# A nanobody against a cytochrome c biogenesis protein from Veronia

The surface that this nanobody covered on its target, a cytochrome c biogenesis protein from Veronia, consisted of two helical stretches and nearby loops. It offered nonpolar side chains for packing and charged ones for ion pairing.

Target sequence: MAKNTLPSDSEKFAVVFTTYSDDAMGKLLIHTLLEEKWAACIQVYPVQSFYNWQGEIQSDDEKLVLIKTRRALFDGLCARILSLHSYEVPEIVMLPVMDGAADYLEWIKTNCRQA

Starting nanobody: QVQLQESGGGLVQAGGSLRLSCVASGRNFVVHEFVWFRQAPGKERKFVAAIVGELIEPAESVKGRFTISRDNAKNTVHLQMNSLKPEDTAVYYCHSFIDETLQQYWGKGTQVTVSS

Predicted structure:
């Protein structure tokens, strides 16, 4: 197909965000998610996190993880992240991919496990 | 359903060693994954070491001191803890994940206390 169109509902895609601060845990998480094909691609960015805790603004140095995957995989992906994450309530957020280059979206599809 | 049972905790002086074990039992399966976490009172749970497939990853704070190993025939993971420090004092939890059901399983924990 020569057109850049959104895939059907069964082929929807997502970017899932999570964070970590322990490099060994982060390495384990990234390699596991790719090896088990929960994700086609994972990008990692250093970030500084700011949040309220007991009336005070706190900050931490973390890594932000961007996970390119199929939307249908979110529940399983979330369970997998939770199984490896040291935080009891880690940040795990899904953003829908509304559109993308057709060949790139197909690449995500072929590099992820079946839902 | 899977049950995880830790053992081998106790009181040890700084510089000493302990060997923790975790046995997985229950339904008919092979457990491929074990993760050790630890939690000190009033603190967040921390990653200690994991064996997941062929990957072995100790946390940076325990690298060179702790070694994780697996005995597949007995569905058992071990955590060899050497050169123990007071900051290693915590309850140590064994954790496993079953891919077929996407379910997590936790042991009840074993106390490790390192006195100075």

Residues are numbered sequentially along each chain, without an antibody numbering scheme. All complexes were modeled, and the binding outcomes drawn from them are predictions rather than measurements.

At the start, the binder's framework Phe47 and CDR2 residues Val52, Leu55 and Glu57 gathered around target Leu28. In CDR3, His95, Phe97 and Gln104 met target Ser83. Binder Glu33 and Asp99 formed salt bridges with target Arg80 and Arg113, respectively, although both lay near the target's negatively charged Glu36.

## L55V, A59N and Q104T

The mutant combining L55V, A59N and Q104T was predicted to bind about as well as the starting design, which was retained. The smaller Val55 only grazed target Leu28 and His31, while Asn59 gained a hydrogen bond to target Asp22 and Thr104 stayed against target Ser83. Gains and losses may have cancelled.

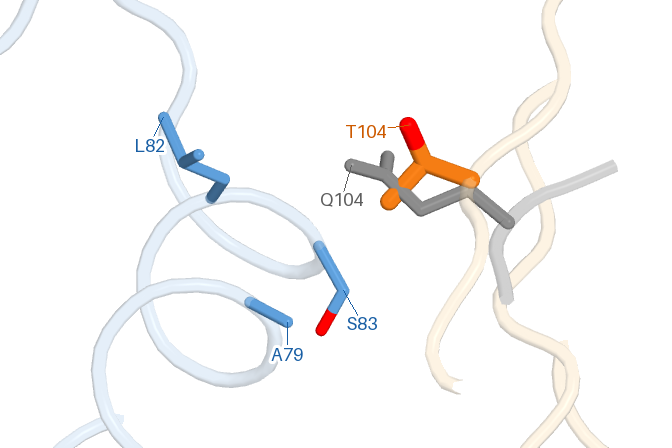
Q104T is shown with the old side chain in gray, the new one in orange, and target Ala79, Leu82 and Ser83 in blue. Here and below, any dashes link polar atoms that lie close in one sampled model; a bond that most other predictions lack is treated as absent in the text.

## L55Y

L55Y was expected to enhance affinity, and this mutant became the best design so far. Tyrosine kept leucine's contact with target Leu28 and also reached His31. Binder Ala50 replaced Val52 against Leu28, while binder Glu57 gained packing on target Ala24 but lost its salt bridge to Lys27. The broad aromatic ring plausibly covered the helix more fully.

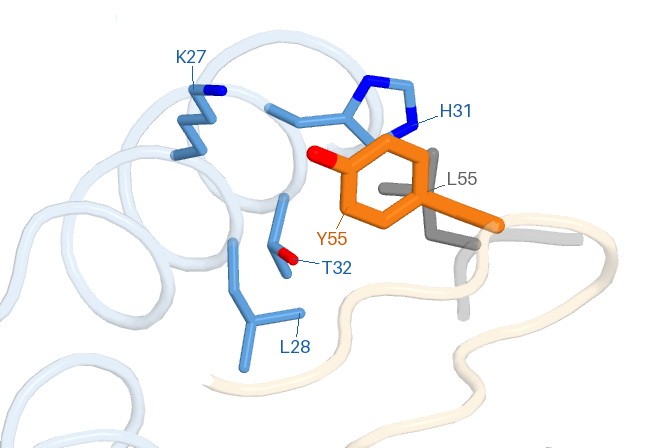
L55Y is shown beside target Lys27, Leu28, His31 and Thr32.

## V31L

With V31L, binding was predicted to weaken sharply, and the mutation was dropped. Neither valine nor leucine at this CDR1 position touched the target consistently, so the contacts did not explain the loss.

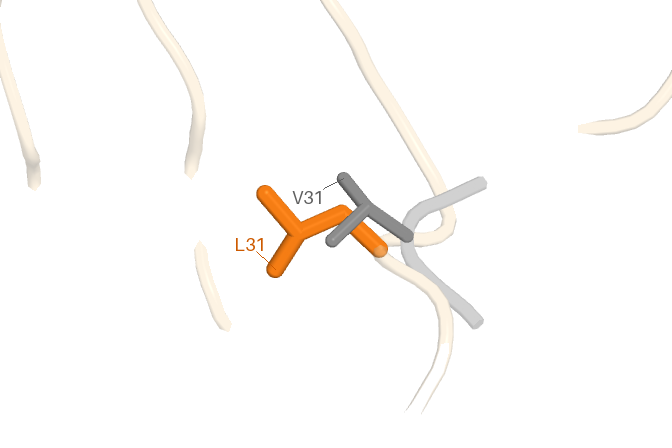
V31L appears with no target residue near enough to draw.

## E57L, A59L and D99Y

Together, E57L, A59L and D99Y were expected to reduce affinity greatly and were discarded. Previously, Glu57 had rested on target Ala24, Lys27 and Leu28, and Asp99 had paired with target Arg113. The mutant could not be placed reliably, leaving its contacts and each mutation's share unknown.

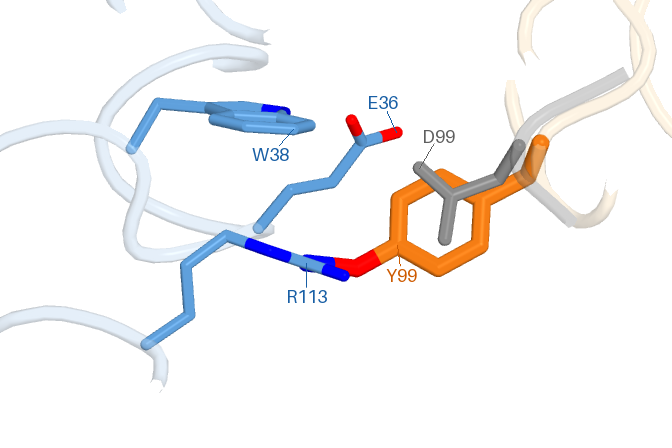
D99Y is shown near target Glu36, Trp38 and Arg113.

## E33D

E33D left predicted affinity essentially unchanged and was not adopted. The shorter CDR1 acid preserved the salt bridge to target Arg80 and no longer lay close to Glu36, but any relief of repulsion brought no evident benefit.

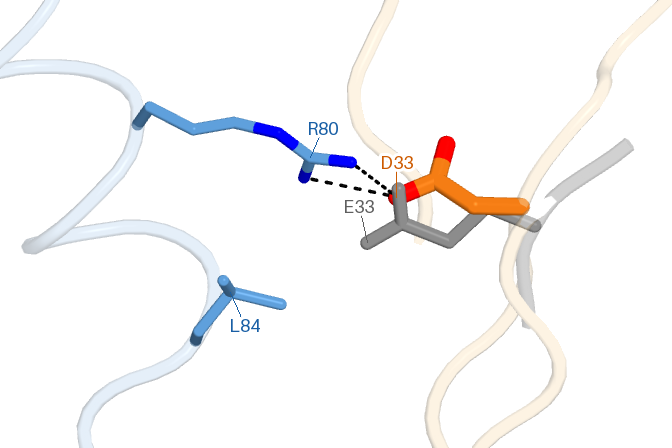
E33D is shown with target Arg80 and Leu84.

## E33W, E57T and L102I

The combination of E33W, E57T and L102I was predicted to weaken binding severely and was set aside. It removed the acid paired with target Arg80, shortened a side chain lying on target Leu28, and reshaped another that had touched target Trp38 and Gly76. No dependable binding geometry emerged to distinguish these effects.

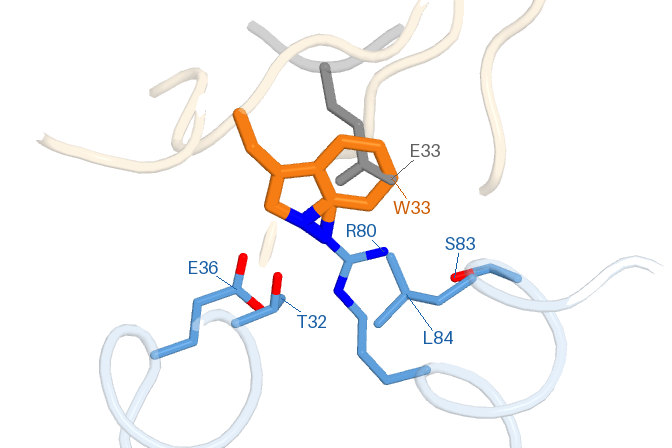
E33W is shown among target Thr32, Glu36, Arg80, Ser83 and Leu84.

## E57K

The charge reversal E57K was expected to reduce affinity greatly, so Glu57 stayed. Glutamate had lain against target Ala24, Lys27 and Leu28. A lysine there might be repelled by Lys27, although the modeled complex was too uncertain to show this.

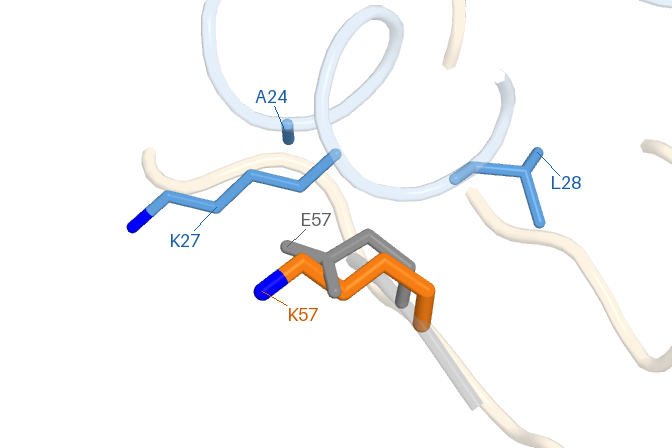
E57K is shown beside target Ala24, Lys27 and Leu28.

## V35F, A50G and A59I

Much weaker binding was predicted for V35F with A50G and A59I, and none was kept. Glycine removed the methyl group that had met target Leu28, while the other mutations added bulk at the margins of contact. The binder's placement became uncertain, and no single cause could be assigned.

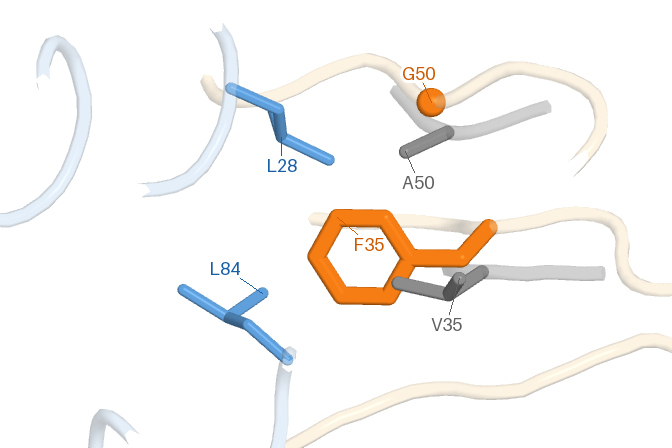
V35F and A50G are shown with target Leu28 and Leu84.

## D99E

D99E was expected to make little difference to affinity, and Asp99 remained. The longer acid had the same neighbors on the target, pairing with Arg113 while staying near the like charge of Glu36.

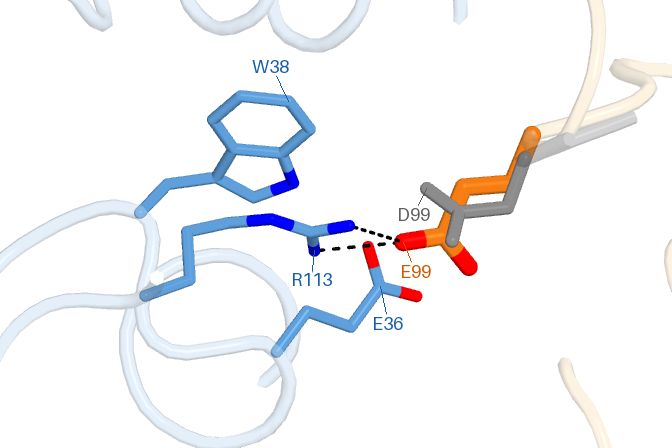
D99E is shown near target Glu36, Trp38 and Arg113.

## Y55H

Y55H was predicted to weaken binding greatly, so tyrosine was retained. The mutant had no reliable placement. Histidine, being smaller and more polar, may have been unable to reproduce tyrosine's packing across target Leu28 and His31.

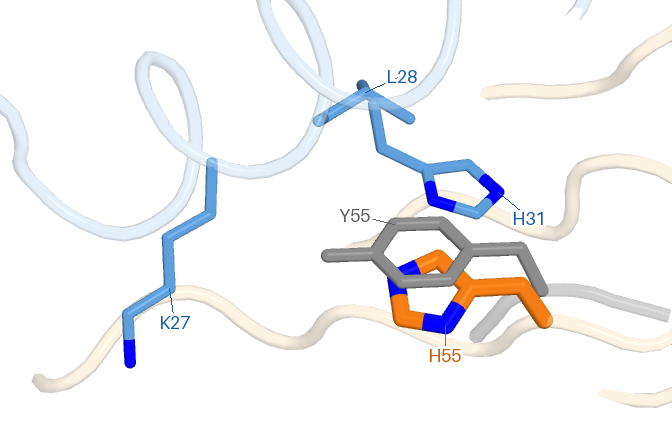
The Y55H mutant is laid onto the earlier design's pose, beside target Lys27, Leu28 and His31.

## F97V

F97V was expected to reduce affinity and was not carried forward. Phenylalanine had spanned target Ala79, Arg80 and Ser83, whereas valine reached only Ser83. Binder Leu102 took up contact with Ala79 and Arg80, but binder Asp99 lost its salt bridge to target Arg113. The rearrangement apparently could not replace the ring.

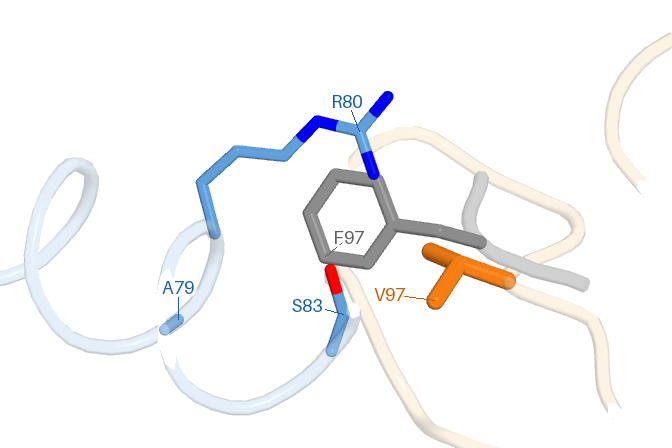
F97V is shown against target Ala79, Arg80 and Ser83.

## A59V, F97L and Q104G

For A59V, F97L and Q104G together, a large reduction in affinity was predicted, and the mutant was discarded. Two side chains that had met target Ser83 were reduced or removed. Lost packing was a possible cause, but the complex was poorly defined and A59V could also have contributed.

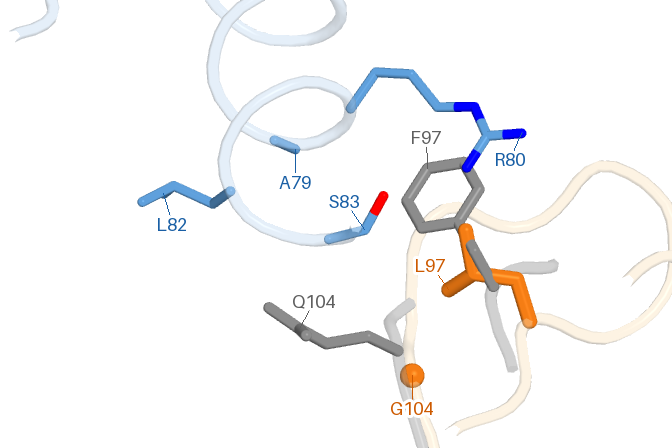
F97L and Q104G are shown with target Ala79, Arg80, Leu82 and Ser83.

## E33Q, F97W and D99Y

The mutant carrying E33Q, F97W and D99Y was predicted to bind more weakly and was not kept. Trp97 preserved phenylalanine's contacts, Gln33 hydrogen-bonded to target Thr32 and Arg80, and Tyr99 lay against target Glu36 and hydrogen-bonded to Arg113. Neutral partners thus replaced the salt bridges, perhaps at a cost. Other contacts shifted too: binder His32 gained a hydrogen bond to target Glu35, while binder Phe37 and Glu57 lost packing on target Ser86 and Leu28, respectively.

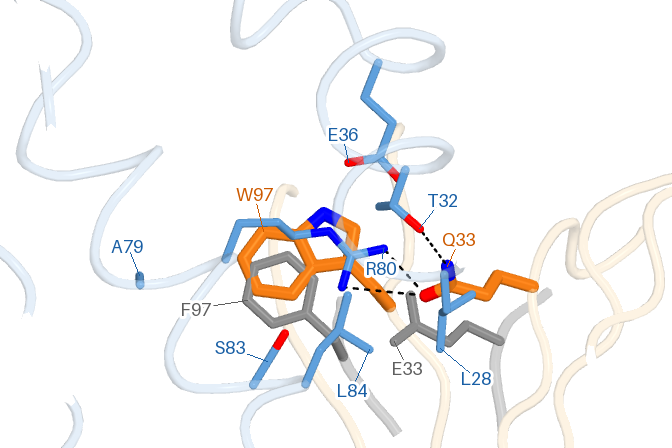
F97W and E33Q are shown with target residues including Thr32, Ala79, Arg80 and Ser83.

## H95N

H95N was predicted to strengthen binding and joined L55Y in the best design so far. Histidine had packed against target Ser83 and hydrogen-bonded to its backbone, whereas asparagine merely brushed it. The contacts therefore did not account for the gain, though they suggested that this hydrogen bond was dispensable.

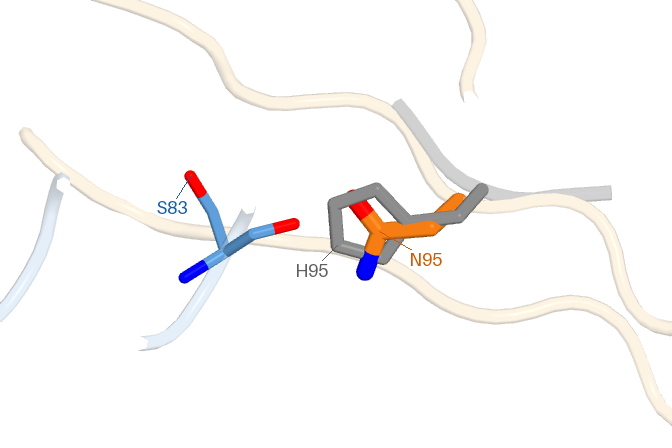
H95N is shown next to target Ser83.

## E33D alongside Asn95

Repeated in the new background, E33D was again expected to leave affinity about the same and was not retained. This time aspartate, like glutamate, both paired with target Arg80 and remained close to Glu36.

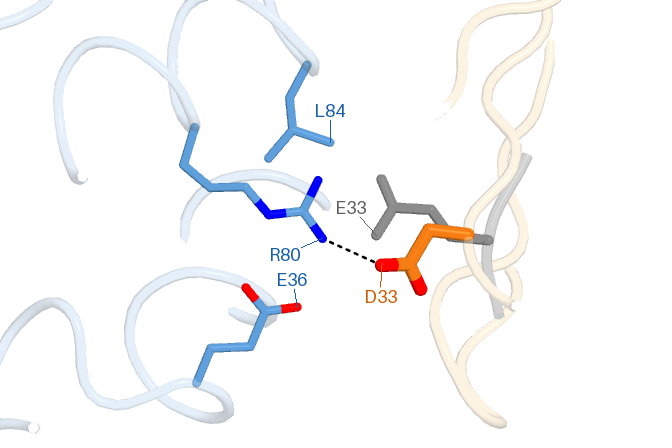
E33D is shown near target Glu36, Arg80 and Leu84.

## E57S

E57S was expected to reduce affinity sharply, and glutamate was kept. Serine hydrogen-bonded to the backbone of target Ala24 and still touched Leu28, but gave up packing on Ala24 and Lys27. Binder Arg45 also lost its hydrogen bond to the backbone of target Ser86. Taken with E57K, this suggested that both reach and negative charge mattered here.

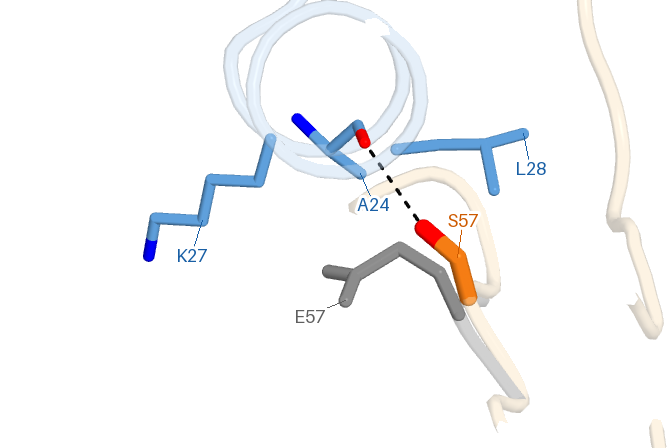
E57S is shown beside target Ala24, Lys27 and Leu28.

## V35W, A50W and F97Q

Introducing V35W, A50W and F97Q was predicted to weaken binding greatly, and the set was dropped. No trustworthy arrangement was obtained. The tryptophans may have crowded target Leu28 and Leu84, while glutamine removed the ring that had covered target Ala79, Arg80 and Ser83.

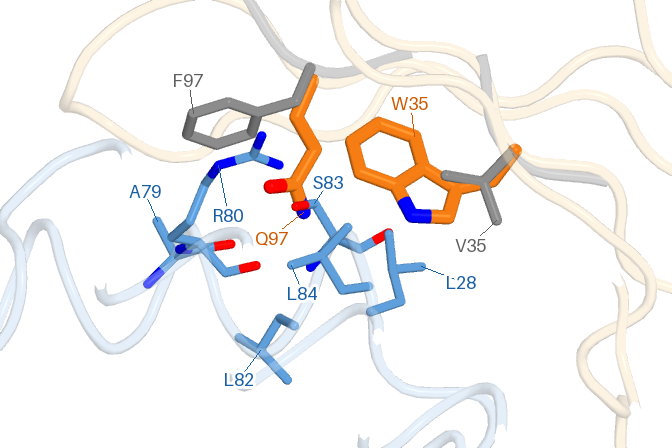
F97Q and V35W are laid onto the earlier design's pose, near target residues including Leu28, Arg80, Ser83 and Leu84.

## V30I, E33D and D99E

V30I, E33D and D99E together were expected to enhance affinity, and all entered the best design so far. Asp33 kept the salt bridge to target Arg80, Glu99 both paired with and packed against target Arg113, and neither remained close to target Glu36. Ile30, like valine, made no lasting contact. Reduced repulsion may have helped, but each acid exchange had been neutral alone and V30I was never isolated, so the gain belonged to the combination.

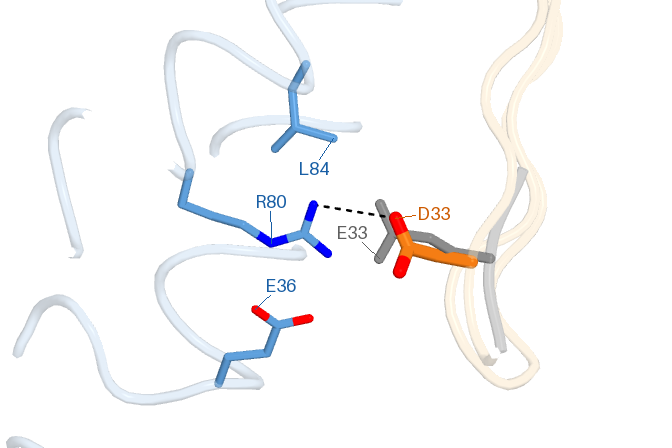
E33D is shown with target Glu36, Arg80 and Leu84.

## A50I

A50I was predicted to weaken binding severely, so alanine stayed. Its methyl group had rested against target Leu28, and the branched isoleucine may have been too bulky for that space. The mutant's position was too uncertain to confirm a clash.

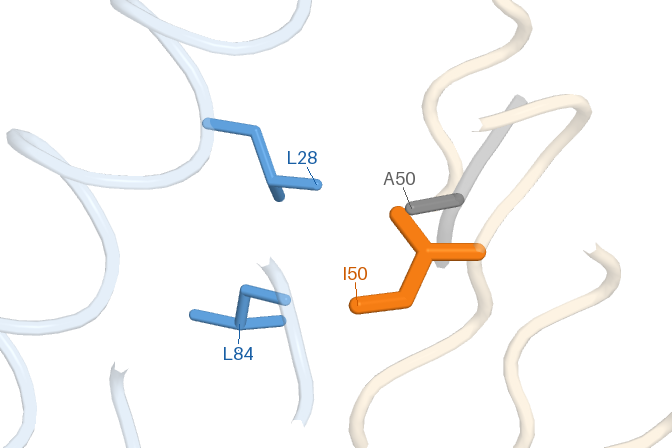
A50I is shown near target Leu28 and Leu84.

## The design with V30I, E33D, L55Y, H95N and D99E

The best design overall carried V30I, E33D, L55Y, H95N and D99E. It was predicted to bind far more strongly than the starting nanobody, and its interface was modeled with confidence.

Final nanobody: QVQLQESGGGLVQAGGSLRLSCVASGRNFIVHDFVWFRQAPGKERKFVAAIVGEYIEPAESVKGRFTISRDNAKNTVHLQMNSLKPEDTAVYYCNSFIEETLQQYWGKGTQVTVSS

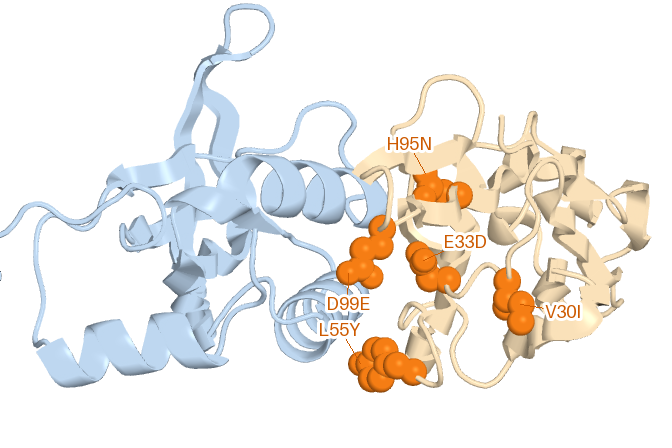
The final complex is shown with the target in pale blue, the binder in pale orange, and side chains that differ from the start as orange spheres.

Around target Leu28, the predictions favored a tyrosine at binder position 55 that also reached target His31, a small alanine at 50 and a glutamate at 57, supported by binder Phe47 and Val52. On the other helix they favored phenylalanine at 97, spanning target Ala79, Arg80 and Ser83, and asparagine over histidine at 95. Binder Phe37 and Arg45 held the loop at target Ser86, while binder Leu102 and Gln104 met target Trp38 and Ser83, respectively.

The preferred design also placed acids at binder positions 33 and 99, paired with target Arg80 and Arg113 yet clear of Glu36, as Asp33 and Glu99 were in combination with Ile30. The predictions argued against lysine or serine at binder position 57, histidine at 55, added bulk at 50 and loss of the ring at 97. They also disfavored leucine at 31, even though that position made no steady contact with the target.